# Substitutions at the interface of a minibinder and a Brevundimonas DUF3828 protein

The target is a DUF3828 domain-containing protein from Brevundimonas. Its site consists almost entirely of loops, rich in proline, glycine and acidic residues.

Target sequence: MKVRLVLTSMAVSALTLSACSNDEVRAPETSAAAAPTALVGRDAVYAAAREGPEPFVRALYAQYVNGGPQGEPPAPGRDPIYDRMLNAMIGEDFRKAGGEVPTLNHDPICACQDSGDFAVESVTVLPGADARKADVAVVFSNMGETKRQTLKLVKEGPMWKVNDVLAPGEKPLTEQLMAAIS

Starting minibinder, 68 residues: MREVVRELEPLIEEVRGLPPSERPRFVRENEPRIRRVIERHVSDPERVEKILGYFRYAMRNGGEFLRQ

All structures and binding effects described here come from computation, not from experiment.

In the starting model, the binder's helix 3 lies across the target loops at E100–D107 and Q113–S115. Helix 2 reaches target Q70 and D114, the N-terminus meets E100, and the C-terminal loop lies by P76 and F94. Each step modifies the parent sequence, meaning the best design so far, and is compared with it. Substitutions are always in the binder.

## Helix 3 and the loop around target D114

Step 1 combines M1Q, R56M and R60T. Binder M1 rests on target E100 and makes a backbone hydrogen bond to it. On helix 3, R56 and R60 lie against target D114, with R60 also forming a salt bridge to it and a hydrogen bond to S115. The variant scores far below the parent sequence, and no reliable bound arrangement emerges. Removing two positive charges beside an aspartate is a plausible cause, but the three substitutions cannot be judged separately.

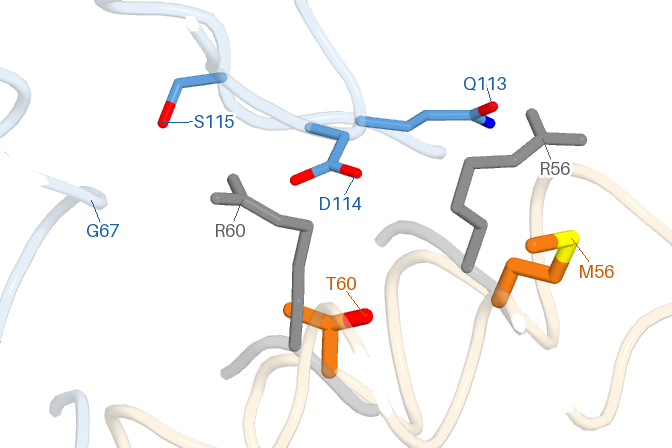
R60T and R56M near target Q113, D114 and S115, with old side chains in gray, new ones in orange and target residues in blue. Throughout, dashed lines are the polar contacts of just the one model drawn; the discussion ignores those that don't recur across predictions.

Step 2 is Y57R, at a helix 3 tyrosine that sits against target N105, H106, D107 and Q113. It is predicted to impair binding severely, and the binder's placement becomes uncertain. The flat ring probably gives these loops a surface to rest on, which a flexible arginine cannot supply even with an aspartate nearby.

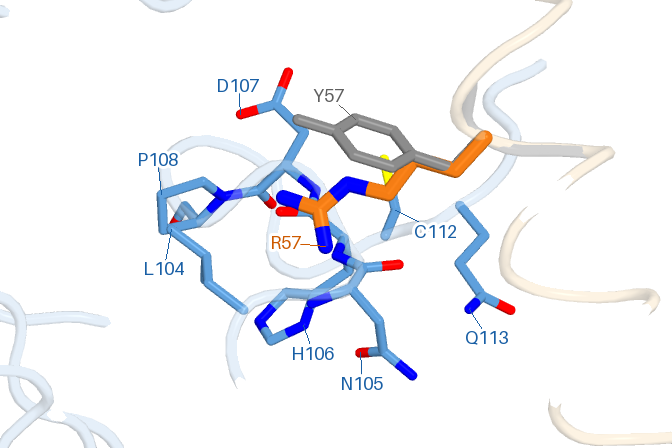
Y57R, with the variant laid onto the earlier design's pose, among target N105, H106, D107 and Q113.

## Helix 2 and the N-terminus

In step 3, P20H replaces a helix 2 proline that contacts target Q70. The variant is predicted to bind more tightly and becomes the parent sequence. H20 lies along target P69, Q70 and G71, so the larger ring probably helps by covering more of this loop, where glycine leaves the backbone accessible.

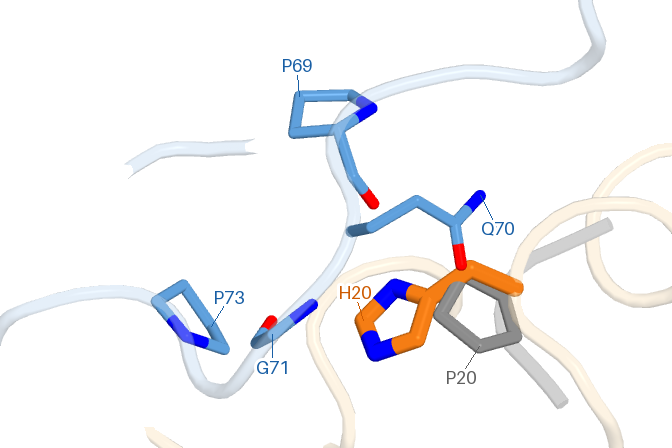
P20H beside target P69, Q70, G71 and P73.

Step 4, R28L, changes a helix 2 arginine that leans on target D114 and forms a salt bridge with it. The substitution is predicted to be strongly deleterious. L28 makes no lasting contact with the target, although binder M1 picks up target G99. Leucine is shorter and uncharged, so the lost ion pair is the likely explanation.

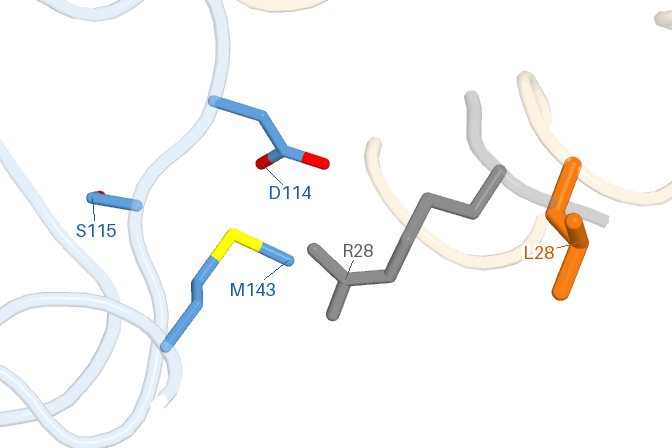
R28L with target D114, S115 and M143.

Step 5 makes S21T on helix 2, where the serine only grazes target N66 and G67. This is predicted to be about neutral, and the parent sequence keeps S21. T21 just brushes target N66, suggesting that the position is too peripheral for an extra methyl group to matter.

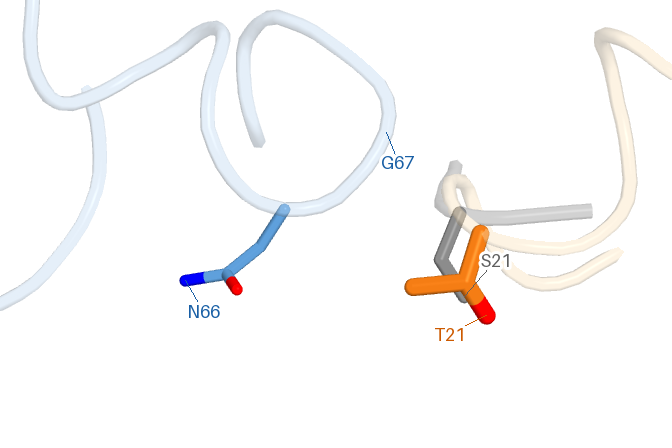
S21T next to target N66 and G67.

Step 6 brings together M1H, H20Y and R28A. The old residues contact, respectively, target E100, the P69–G71 stretch and D114. By the score, the variant is far inferior. It cannot be placed on the target with confidence, so its contacts are unknown. Given step 4, losing R28 could be enough to explain this, which leaves the worth of tyrosine at position 20 open.

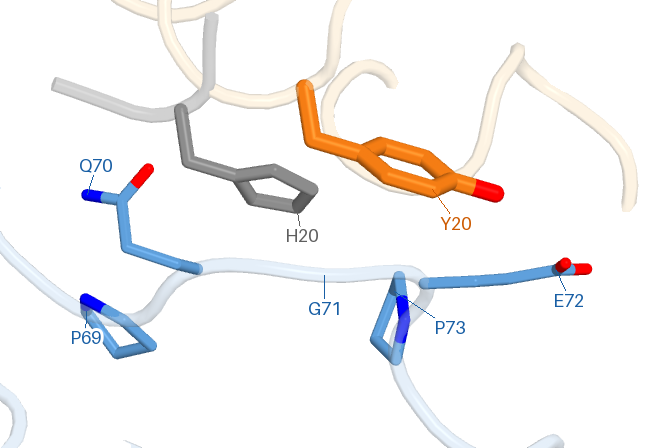
H20Y alongside the target loop from P69 to P73.

Step 7 is M1G alone, removing the side chain that rests on target E100 next to a backbone hydrogen bond. The design is predicted to bind much more weakly and has no well-defined position on the target. Glycine still has the backbone atoms for that bond, so the methionine side chain may be what steadies the terminus against the loop.

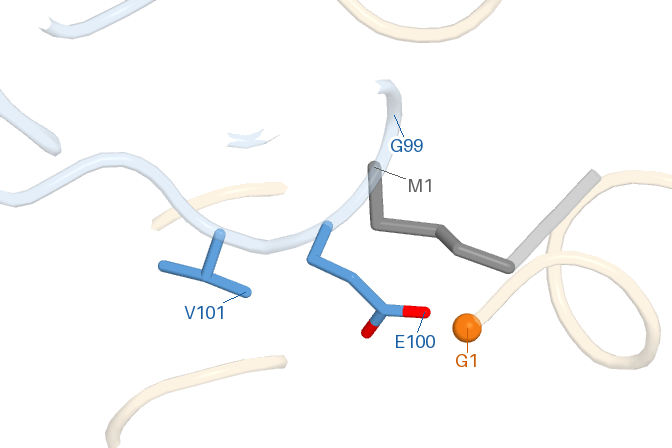
M1G near target G99, E100 and V101.

Step 8, H20A, trims away the ring lying along target P69, Q70 and G71. It scores below the parent sequence, so H20 stays. Alanine only skims P69 and G71, while elsewhere binder R56 gains a hydrogen bond to target Q113 and binder F65 meets target F94. Together with step 3, this suggests that coverage of the loop is useful in this background.

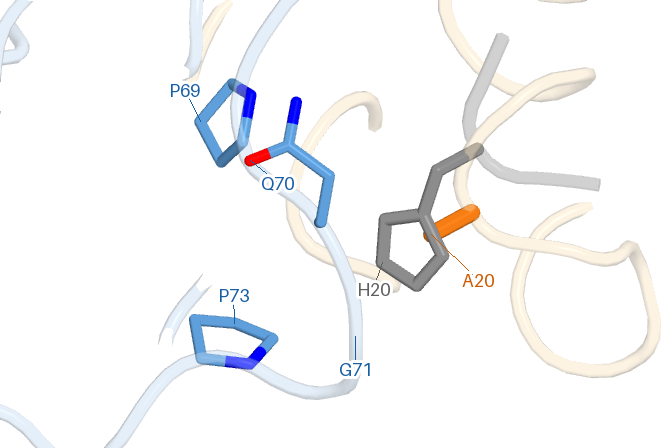
H20A facing target P69, Q70, G71 and P73.

## The terminal loops and helix 3

Step 9 puts F65M in the C-terminal loop, where the phenylalanine currently touches target P76. The substitution is predicted to be beneficial and joins H20 in the parent sequence. M65 settles against target F94, a helix residue. A flexible hydrophobic chain may fit against that aromatic ring more easily than a rigid phenyl group does.

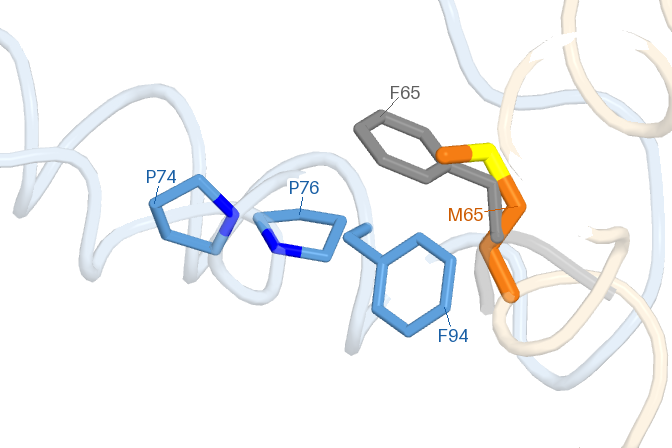
F65M with target P74, P76 and F94.

Step 10 reverses a charge on helix 3 with R47E. The arginine pairs with target E100 in the starting model but has no persistent partner in the present parent sequence. The score is essentially unchanged, and R47 is retained. E47 also stays clear of the target, which suggests that the occasional salt bridge contributes little.

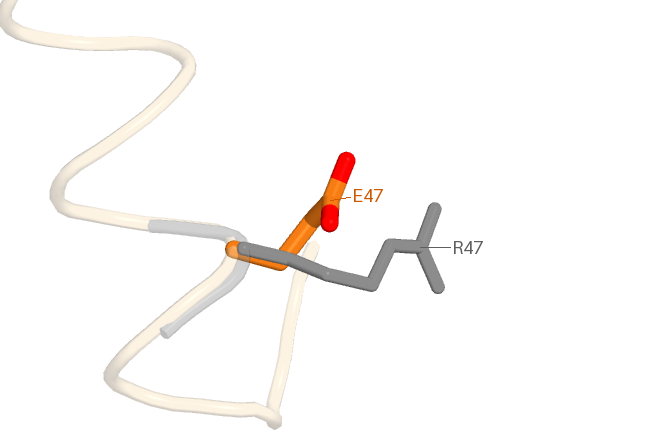
R47E, with no target residue close enough to be drawn.

Step 11 is R56W, at the helix 3 arginine that lies against target D114 without a salt bridge. The variant scores far below the parent sequence. W56 still touches D114 and even hydrogen bonds to it, and binder M1 gains target G99. However, binder H20 loses target E72, binder R60 loses its hydrogen bond to target S115, and binder M65 leaves target F94. The bulky indole may shift the whole binder, besides removing positive charge from an acidic patch.

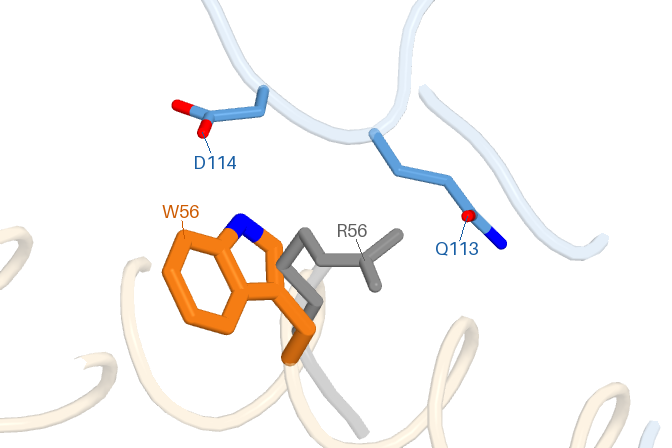
R56W beside target Q113 and D114.

Step 12 combines M1L, H20K and Q68L. In the parent sequence, M1 sits on target E100, H20 covers target Q70–E72 and hydrogen bonds to the G71 backbone, and the C-terminal Q68 touches target F94. Together the substitutions are predicted to impair binding greatly. L1 keeps the E100 interactions and adds target V101, and L68 stays on F94. K20 retains Q70 and G71 but loses E72 and the hydrogen bond. That loss may contribute, though such modest contact changes do not explain so large a drop.

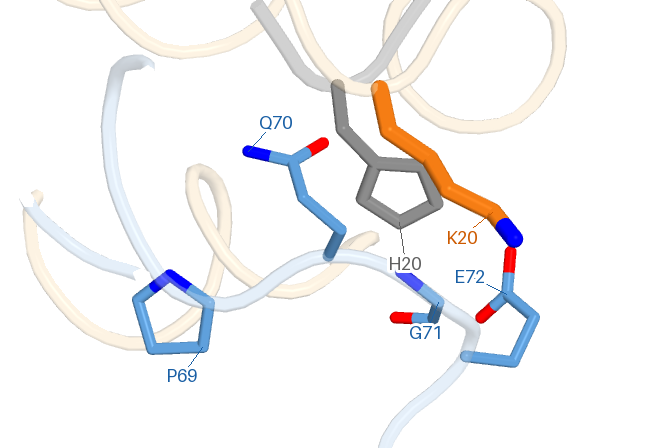
H20K with target P69, Q70, G71 and E72.

## Helices 2 and 3 along the target's P69–P73 and Q113 loops

Step 13, R23Q, replaces a helix 2 arginine that forms a salt bridge with target E72. The variant is predicted to bind more weakly. Q23 has no stable target partner and binder Q68 leaves target F94, although binder Y57 gains a backbone-to-backbone hydrogen bond with target Q113. Neutral glutamine presumably cannot replace the charge attraction to E72.

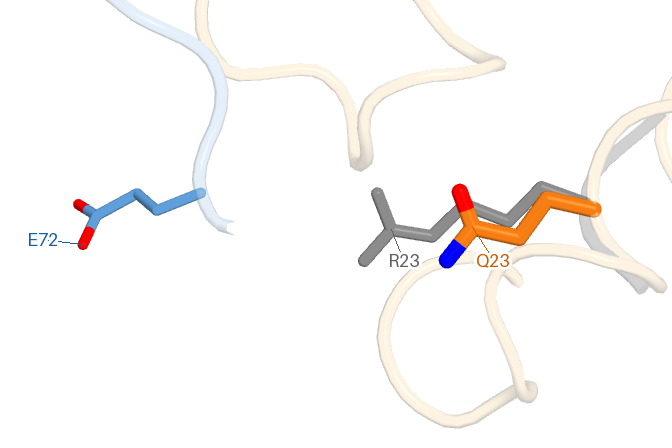
R23Q and target E72.

Step 14 makes H20P, M59L and N61M. H20 covers target Q70–E72 and bonds to the G71 backbone. On helix 3, M59 has no regular target contact, while N61 touches target P73. The combination is predicted to improve binding, and all three substitutions enter the parent sequence. The restored P20 contacts Q70 and G71 without the hydrogen bond, L59 stays off the target, and M61 lies on P73.

Methionine may suit the nonpolar proline ring better than asparagine does, and L59 could affect the binder's own packing. Neither is tested alone, so neither can take the credit. The step does show that histidine at position 20 is dispensable in this combination, despite its earlier advantage.

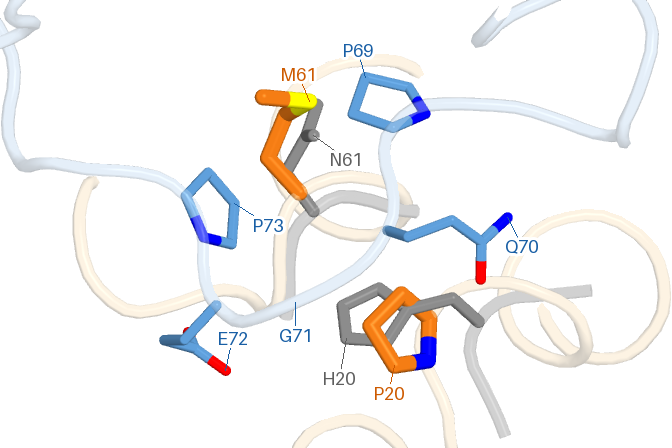
H20P and N61M around the target loop from P69 to P73.

Step 15 combines M1K, R56W and Q68K, whose original residues contact target E100, D114 and F94, respectively. The result is far inferior by the score, with no trustworthy model of the complex. R56W is strongly unfavorable alone in step 11 and may account for this, so little can be concluded about either lysine.

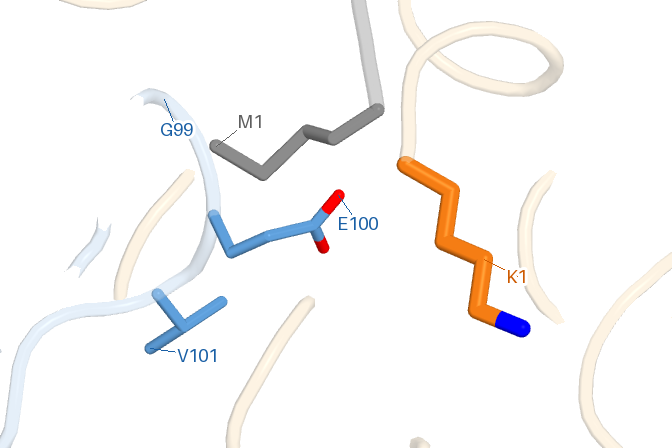
M1K by target G99, E100 and V101.

Step 16, M61Y, puts an aromatic ring in place of the methionine on target P73. It scores about level with the parent sequence, which keeps M61. Y61 holds P73, adds target P69 and hydrogen bonds to target D107, while binder M65 loses target P76. These changes may cancel out, a reminder that a new hydrogen bond need not bring a net gain.

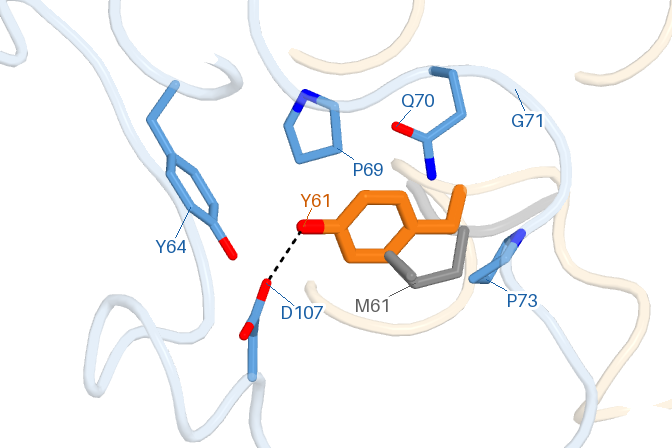
M61Y among target P69, P73 and D107.

Step 17 is G53D, at a helix 3 glycine whose backbone hydrogen bonds to target Q113. It is predicted to be highly deleterious. D53 now presses against Q113 in place of that bond, and binder R60 also meets Q113. Meanwhile, binder M1 loses its hydrogen bond to target E100 and binder R56 leaves target D114. A side chain here probably obstructs the helix's close approach, and its negative charge may also be unwelcome at this acidic site.

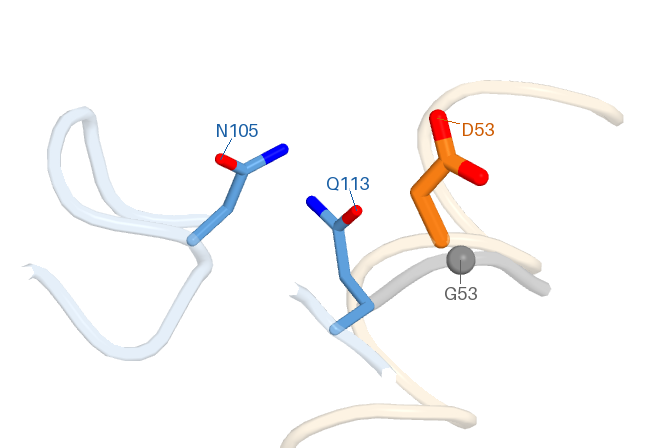
G53D near target N105 and Q113.

## The whole interface

The best design is the one from step 14, which scores far above the start. It carries M59L, N61M and F65M, with position 20 back at proline.

Final sequence: MREVVRELEPLIEEVRGLPPSERPRFVRENEPRIRRVIERHVSDPERVEKILGYFRYALRMGGEMLRQ

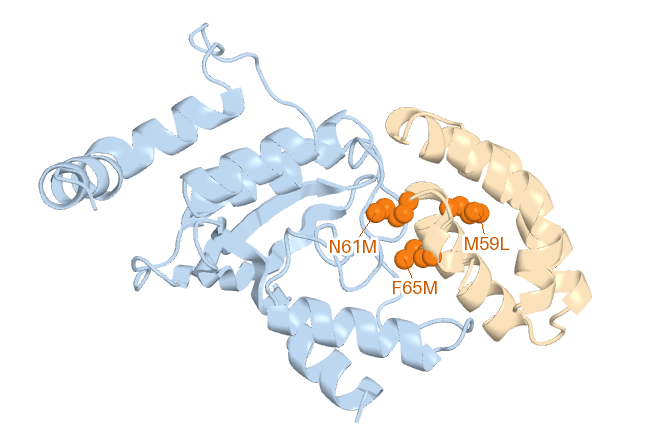
The final complex, with the target in pale blue, the binder in pale orange and side chains that differ from the start as orange spheres.

The predictions favor a binder whose helix 3 sits close to the target loops, with glycine at position 53 beside target Q113 and tyrosine at 57 against target N105–D107. Binder K50 and Y54 lie on target V101, though neither is varied here. Around this center, the favored charges are positive: R28 for target D114 and R23 for target E72. Binder R56 is preferred over tryptophan, and R60 also pairs with D114, although it is never changed alone.

At the edges, the predictions favor methionine at position 1 against target E100 and at 65 against target F94 and P76. Methionine and tyrosine serve about equally at 61, over target P73. Position 20 can hold histidine or, in the final combination, proline, while positions 21 and 47 tolerate the substitutions tried.

By the same predictions, the changes to avoid are removing the arginines that pair with target D114 and E72, stripping the side chain from position 1, shrinking 20 to alanine, and placing aspartate at 53, tryptophan at 56 or arginine at 57.